Mutating a nanobody against an ArsR family transcriptional regulator

The starting design is a 123-residue nanobody (VHH) modelled with its CDR2 lying along a strand of the target, an ArsR family transcriptional regulator. Every structure here is computed, and each reported effect on binding comes from calculation, not experiment.

Target sequence: MAARPQSSHERAEEPTSRPTTAELLDLLGDEYTRRVFEAVSERPRGGRAVAEAAGVSRATAYRRLNELRDAGLVTSEHQISSDGHHRKQFAASARHLSISLDDGDIEAAVSFGL

Starting nanobody: QVQLQESGGGLVQAGDSLRLSCAASGRTDGIKVMGWFRQAPGKEREFVAASGSILVYVDSVKGRFTISRNNAKNTVYLQMNSLKPEDTAVYYCVAGYTTDILATLRPEGYEYWGQGTQVTVSS

Residues are numbered sequentially along each chain, not by an antibody scheme. Binder L55, Y57 and D59 form backbone hydrogen bonds with target A108, V110 and F112, pairing like an added strand of a sheet. Binder S53 and T99 meet the target's R18–T20 loop, while I101, L102 and L105 of CDR3 lie against target P19, G72, F112 and L114. Mutations are always in the binder, and each design is built on and compared with the incumbent, the best design so far.

The first design is S53W/V56T. In CDR2, S53 hydrogen-bonds to target R18 and the P19 backbone and touches T20, while V56 rests on target F112. The variant looks like a far worse binder than the incumbent in the prediction. No reliable pose emerges. Tryptophan may be too large beside the loop, and threonine brings a hydroxyl to a hydrophobic contact, but their effects cannot be separated.

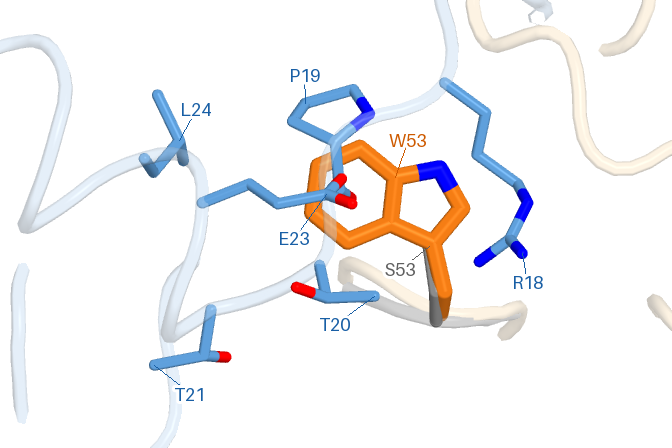
S53W laid onto the earlier pose near target R18, P19 and T20, with the old side chain gray, the new one orange and target residues blue. Only one of the repeated predictions is pictured each time, with dashes for its possible hydrogen bonds; the description keeps to bonds found in a majority of the models.

Y57K replaces a CDR2 tyrosine that lies over target A109 and S111 and pairs its backbone with V110 and F112. Put simply, Y57K is predicted to make this binder stick much less tightly. The model cannot place it with confidence. Lysine can make the same backbone bonds, so the likely loss is the broad ring covering the target strand.

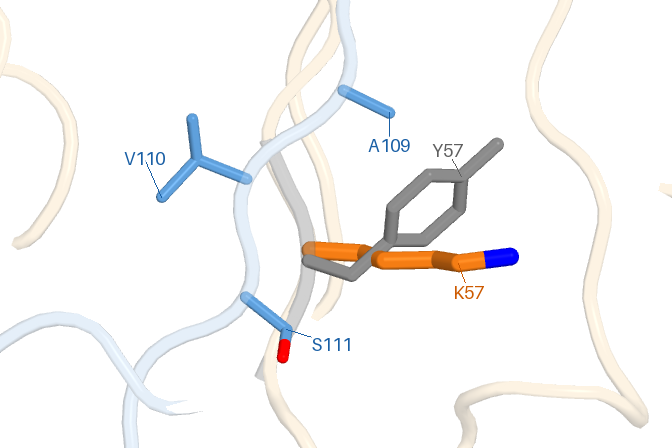
Y57K laid onto the earlier pose beside target A109, V110 and S111.

Y57L/D59F changes that tyrosine along with D59, also in CDR2, which forms a salt bridge with target R95, hydrogen bonds with H96 and S111, and a backbone bond with F112. In the model, the pair appears to impair binding severely. The pose is again uncertain. Leucine lacks the flat ring and phenylalanine cannot replace a carboxylate among polar partners, so either could be responsible.

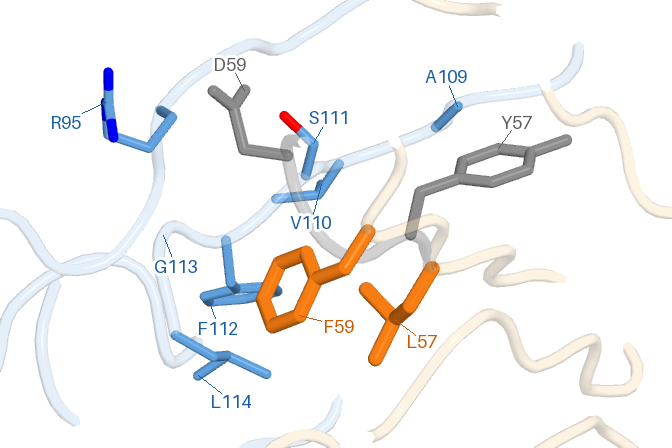
Y57L/D59F laid onto the earlier pose near target R95 and A109 through L114.

E111N alters a CDR3 glutamate with no steady target contact. Predicted binding after E111N is stronger, and this design becomes the incumbent. The asparagine makes no steady contact either, and binder Y57 stops touching target S111. Removing a negative charge might help against a net acidic target, but the contacts do not explain the gain.

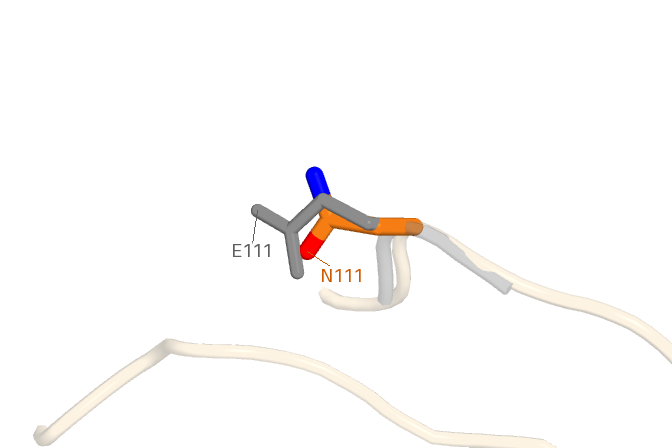
E111N, with no target residue close enough to be drawn.

Y57V/I101D combines another replacement of the tyrosine over target A109 with a change to CDR3's I101, which rests against target P19, G72 and F112. If both are applied, binding is expected to fall sharply. No dependable pose is found. Valine covers less of the strand and aspartate brings charge into a nonpolar patch, and both may contribute.

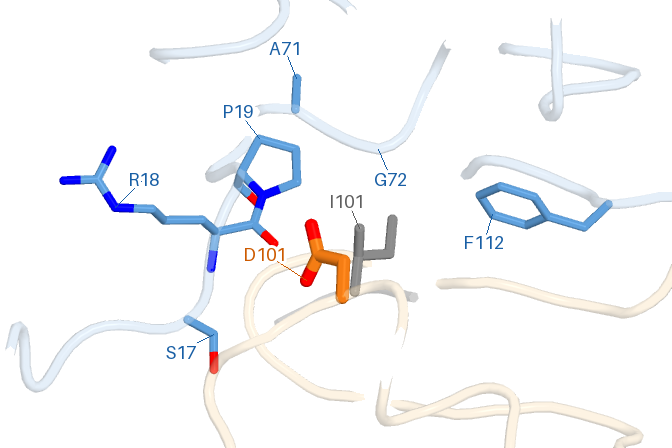
I101D laid onto the earlier pose near target P19, G72 and F112.

V56I adds one carbon to the valine touching target F112. After V56I, the predicted affinity is lower. Isoleucine keeps that contact and binder Y57 regains target S111, but binder L102 loses its contact with F112. The extra bulk may disturb how CDR2 and CDR3 share the ring in this background.

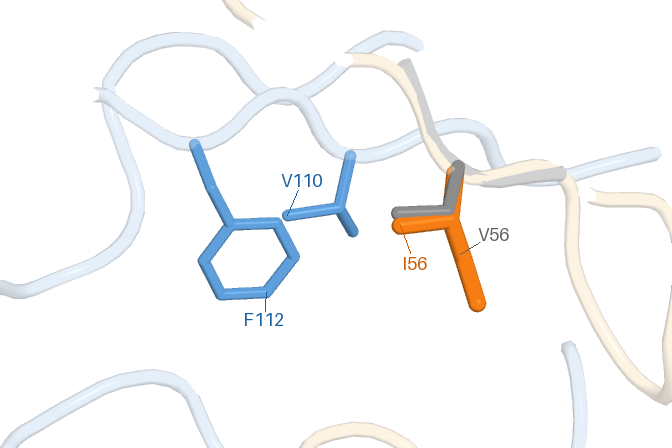
V56I beside target V110 and F112.

T98I/G109N changes two CDR3 residues, neither in steady contact with the target. The variant looks like a better binder than the incumbent in the model and takes its place, carrying E111N along. Neither new side chain makes a steady contact, and binder F47 loses touch with target L114. An effect on CDR3's shape is possible, but the contacts offer no explanation and neither mutation can be credited alone.

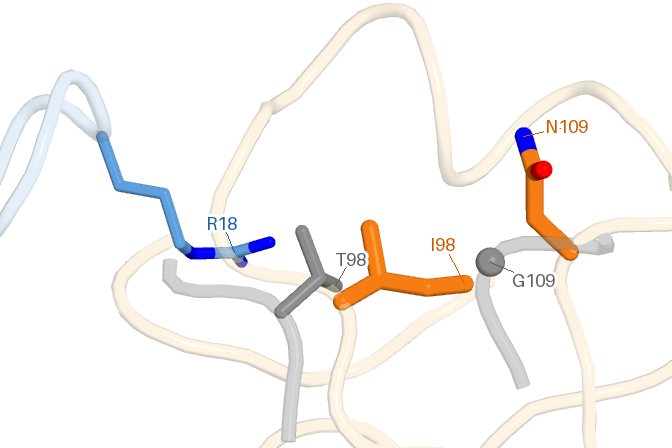
T98I/G109N with target R18 drawn.

V56I/R106V revisits the valine on target F112 and replaces a CDR3 arginine that has no steady contact. Put simply, the binder is predicted to stick about as tightly as before, and the incumbent stays. I56 still meets F112, and V106 finds no steady partner.

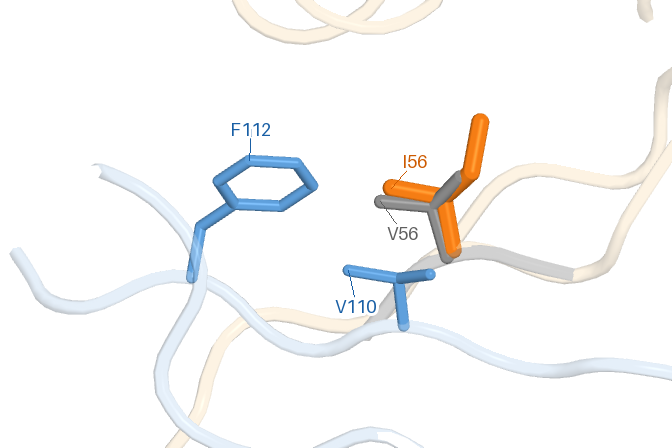
V56I, from V56I/R106V, beside target V110 and F112.

V56I is next made alone on this incumbent, where the valine still touches target F112. It appears to have no real effect on computed binding and is not kept. The F112 contact persists. This suggests that R106V is also roughly neutral, and that the cost of isoleucine at 56 depends on the rest of the binder.

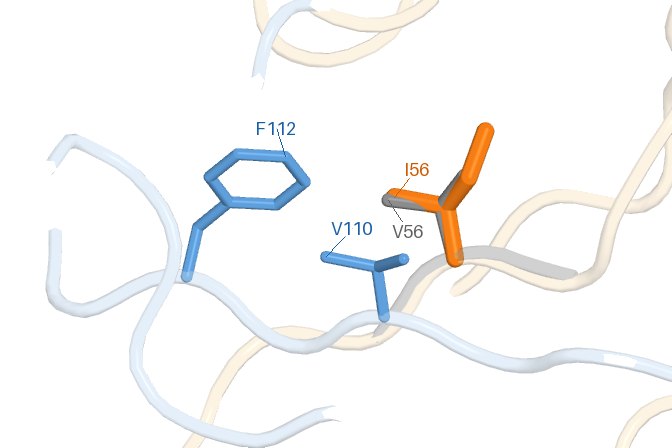
V56I alone, next to target V110 and F112.

D29V/I101V changes a CDR1 aspartate without steady contacts and shortens the isoleucine on target P19, G72 and F112. Modelled binding afterward is about the same, so the incumbent stands. V29 makes no steady contact. V101 keeps P19 and F112, loses G72 and adds a backbone bond with target R18. Binder S53 gains a bond to the target S17 backbone, and F47 returns to L114. A smaller hydrophobic residue seems acceptable at 101, perhaps because gains offset the loss.

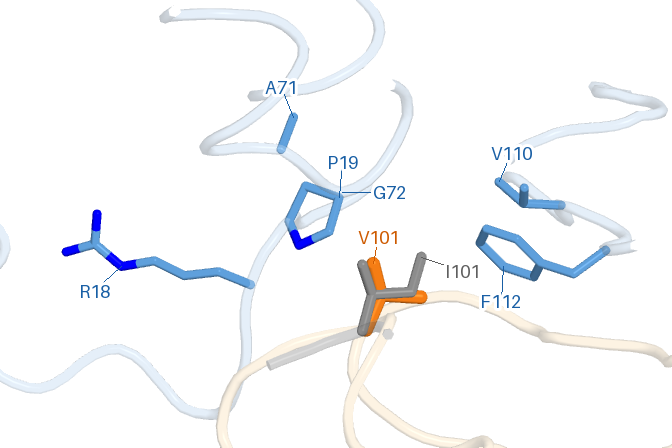
I101V among target R18, P19, G72 and F112.

D59L/I98L replaces the aspartate bonded to target R95, H96 and S111, plus a CDR3 isoleucine with no steady contact. If this pair is applied, predicted binding drops steeply. L59 keeps the backbone bond with F112 and touches R95 and G113, but the salt bridge and the other hydrogen bonds vanish. L98 only grazes target S17. The lost polar network is the likelier cause, though it is not isolated.

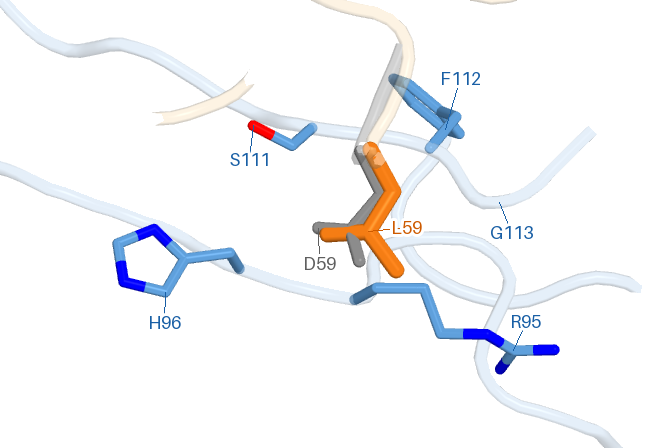
D59L near target R95, H96, S111 and F112.

I98D/D100W changes the same isoleucine and a CDR3 aspartate that just brushes target R18. After these mutations, the computed affinity is much lower. W100 lies against R18 and hydrogen-bonds to the target D70 backbone, D98 scarcely reaches R18, and binder F47 regains L114. However, binder T99 loses its backbone bond with R18. The new contacts may come at the price of shifting CDR3 against the target loop.

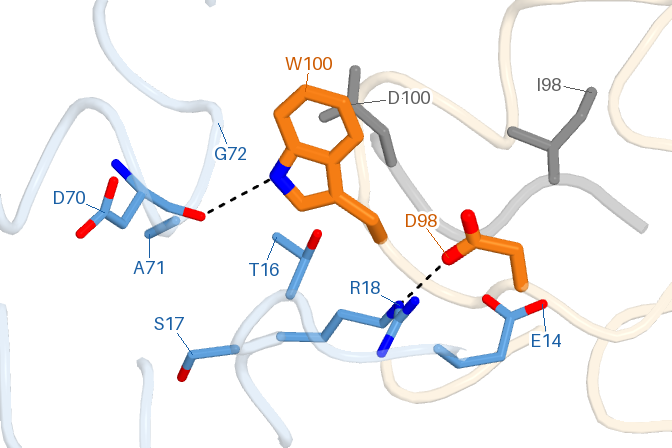
I98D/D100W near target S17, R18 and D70.

D59Q/D100Y replaces two aspartates, one salt-bridged to target R95 and the other at the fringe of R18. The variant looks like a worse binder than the incumbent in the calculation. Q59 still touches R95 and bonds with S111 and the F112 backbone, but loses the salt bridge and the H96 bond. Y100 bonds to the target R69 backbone and touches G72, and binder F47 meets L114. Glutamine's partial preservation of the network may explain a milder loss than with leucine, although the accompanying mutations differ.

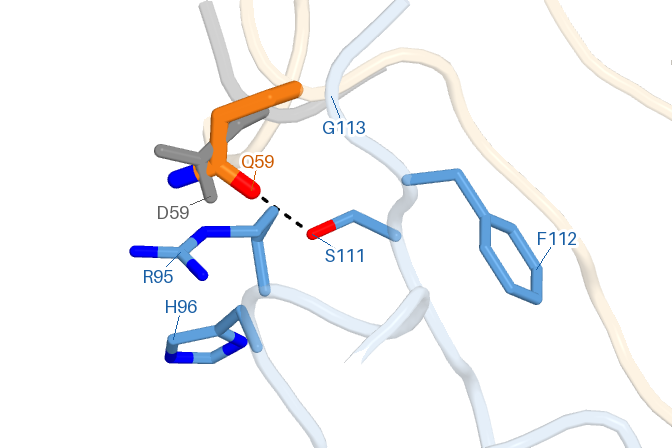
D59Q near target R95, H96, S111 and F112.

V58N/P107A changes a CDR2 valine in marginal contact with target S111, F112 and L114, and a CDR3 proline with no steady contact. Put simply, the pair is predicted to make the binder stick more tightly, and both mutations join the incumbent. N58 settles against target L114, as does binder F47, and D59 now sits closely against target S111. A107 makes no steady contact. This end of CDR2 may seat better, through either mutation or both.

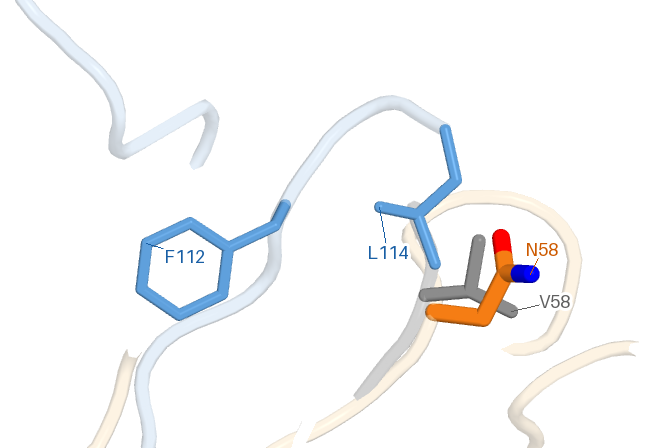
V58N beside target F112 and L114.

S53R/T99I changes both sides of the grip on the target loop. S53 touches target S17 and T20 and bonds to the P19 backbone, while T99 touches T16 and S17 and pairs with the R18 backbone. The pair appears to impair modelled binding greatly. R53 contacts R18 and T20, bonding to the R18 backbone instead of P19. I99 loses its backbone bond and hardly reaches the loop, and binder I54 loses target P19. Larger side chains probably unseat the loop, and an arginine beside R18 may add repulsion.

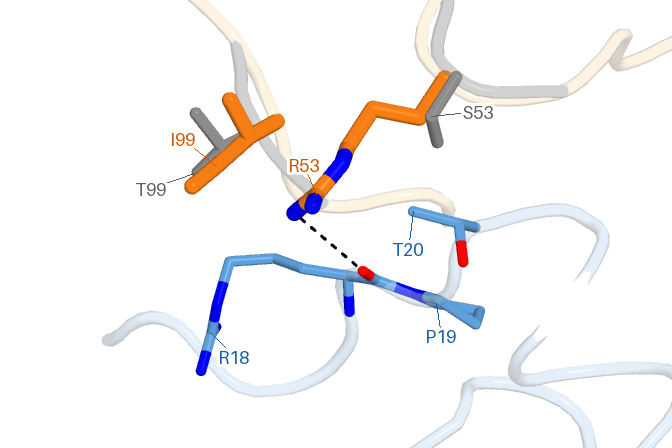
S53R/T99I near target R18, P19 and T20, with the old binder laid onto the new pose.

V56L/I98E replaces the valine on target F112 and the isoleucine, which now lightly touches target S17. Predicted binding after the pair is weaker. L56 keeps F112, E98 has no steady contact, and binder T99 loses its backbone bond with target R18. That bond also disappears in the design containing I98D, so an acid at 98 may unsettle CDR3, though neither design tests this alone.

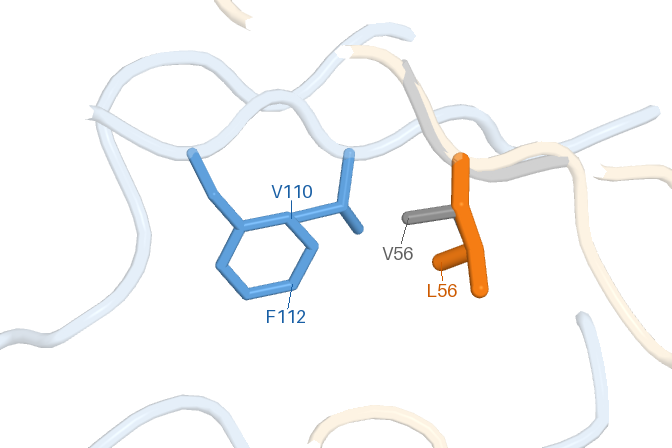
V56L beside target V110 and F112.

S53Q/Y57P changes the serine bonded to the target P19 backbone and the tyrosine paired with V110 and F112. If these are applied, binding is expected to go down a long way. The model gives no trustworthy pose. Proline lacks the amide hydrogen needed for strand pairing, and glutamine may crowd the loop.

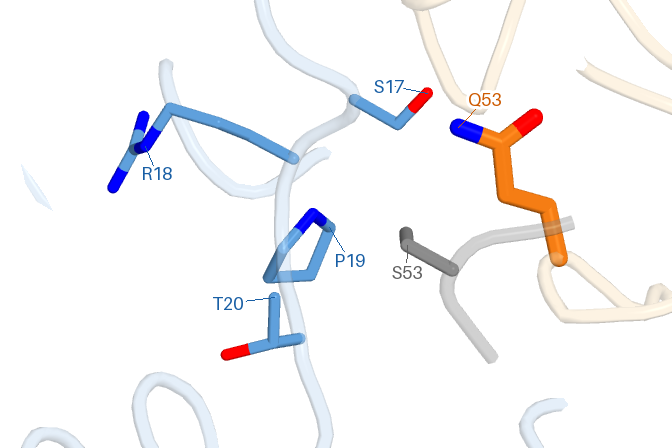
S53Q laid onto the earlier pose near target S17 through T20.

The best design overall carries V58N/T98I/P107A/G109N/E111N. It has a confidently modelled interface and is predicted to bind far better than the start.

Final nanobody: QVQLQESGGGLVQAGDSLRLSCAASGRTDGIKVMGWFRQAPGKEREFVAASGSILVYNDSVKGRFTISRNNAKNTVYLQMNSLKPEDTAVYYCVAGYITDILATLRAENYNYWGQGTQVTVSS

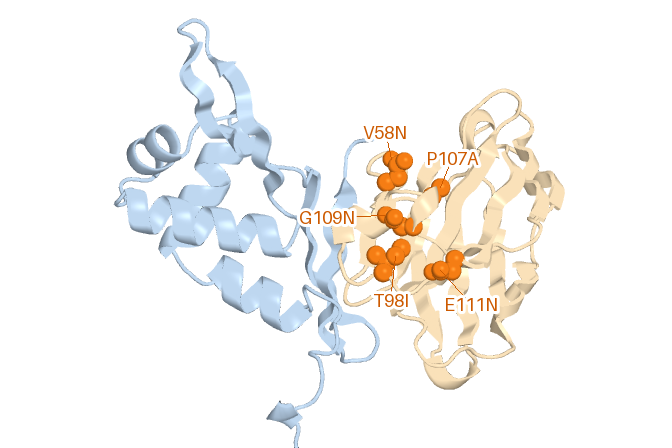
The final complex, with the target pale blue, the binder pale orange and side chains that differ from the start as orange spheres.

Against this target, the predictions favor a CDR2 that pairs with the A108–F112 strand through binder 55, 57 and 59. They favor tyrosine at 57, over target A109 and S111, and aspartate at 59, facing target R95, H96 and S111, although the final model retains the R95 contact without a salt bridge. Target P19, V110 and F112 suit the hydrophobic set of binder I54, V56, I101, L102 and L105, with no advantage seen from enlarging 56. The target's T16–T20 loop appears to suit small polar residues, binder S53 and T99, with the backbone bond from T99 to R18 intact.

The predictions disfavor replacing binder Y57 or D59, bulk at 53 or 100, and acids at 98 or 101, though only Y57K among these is tested alone. The computed gains come from the interface edge at 58 and from CDR3 positions with little or no target contact, so those are the places to vary while the core is kept.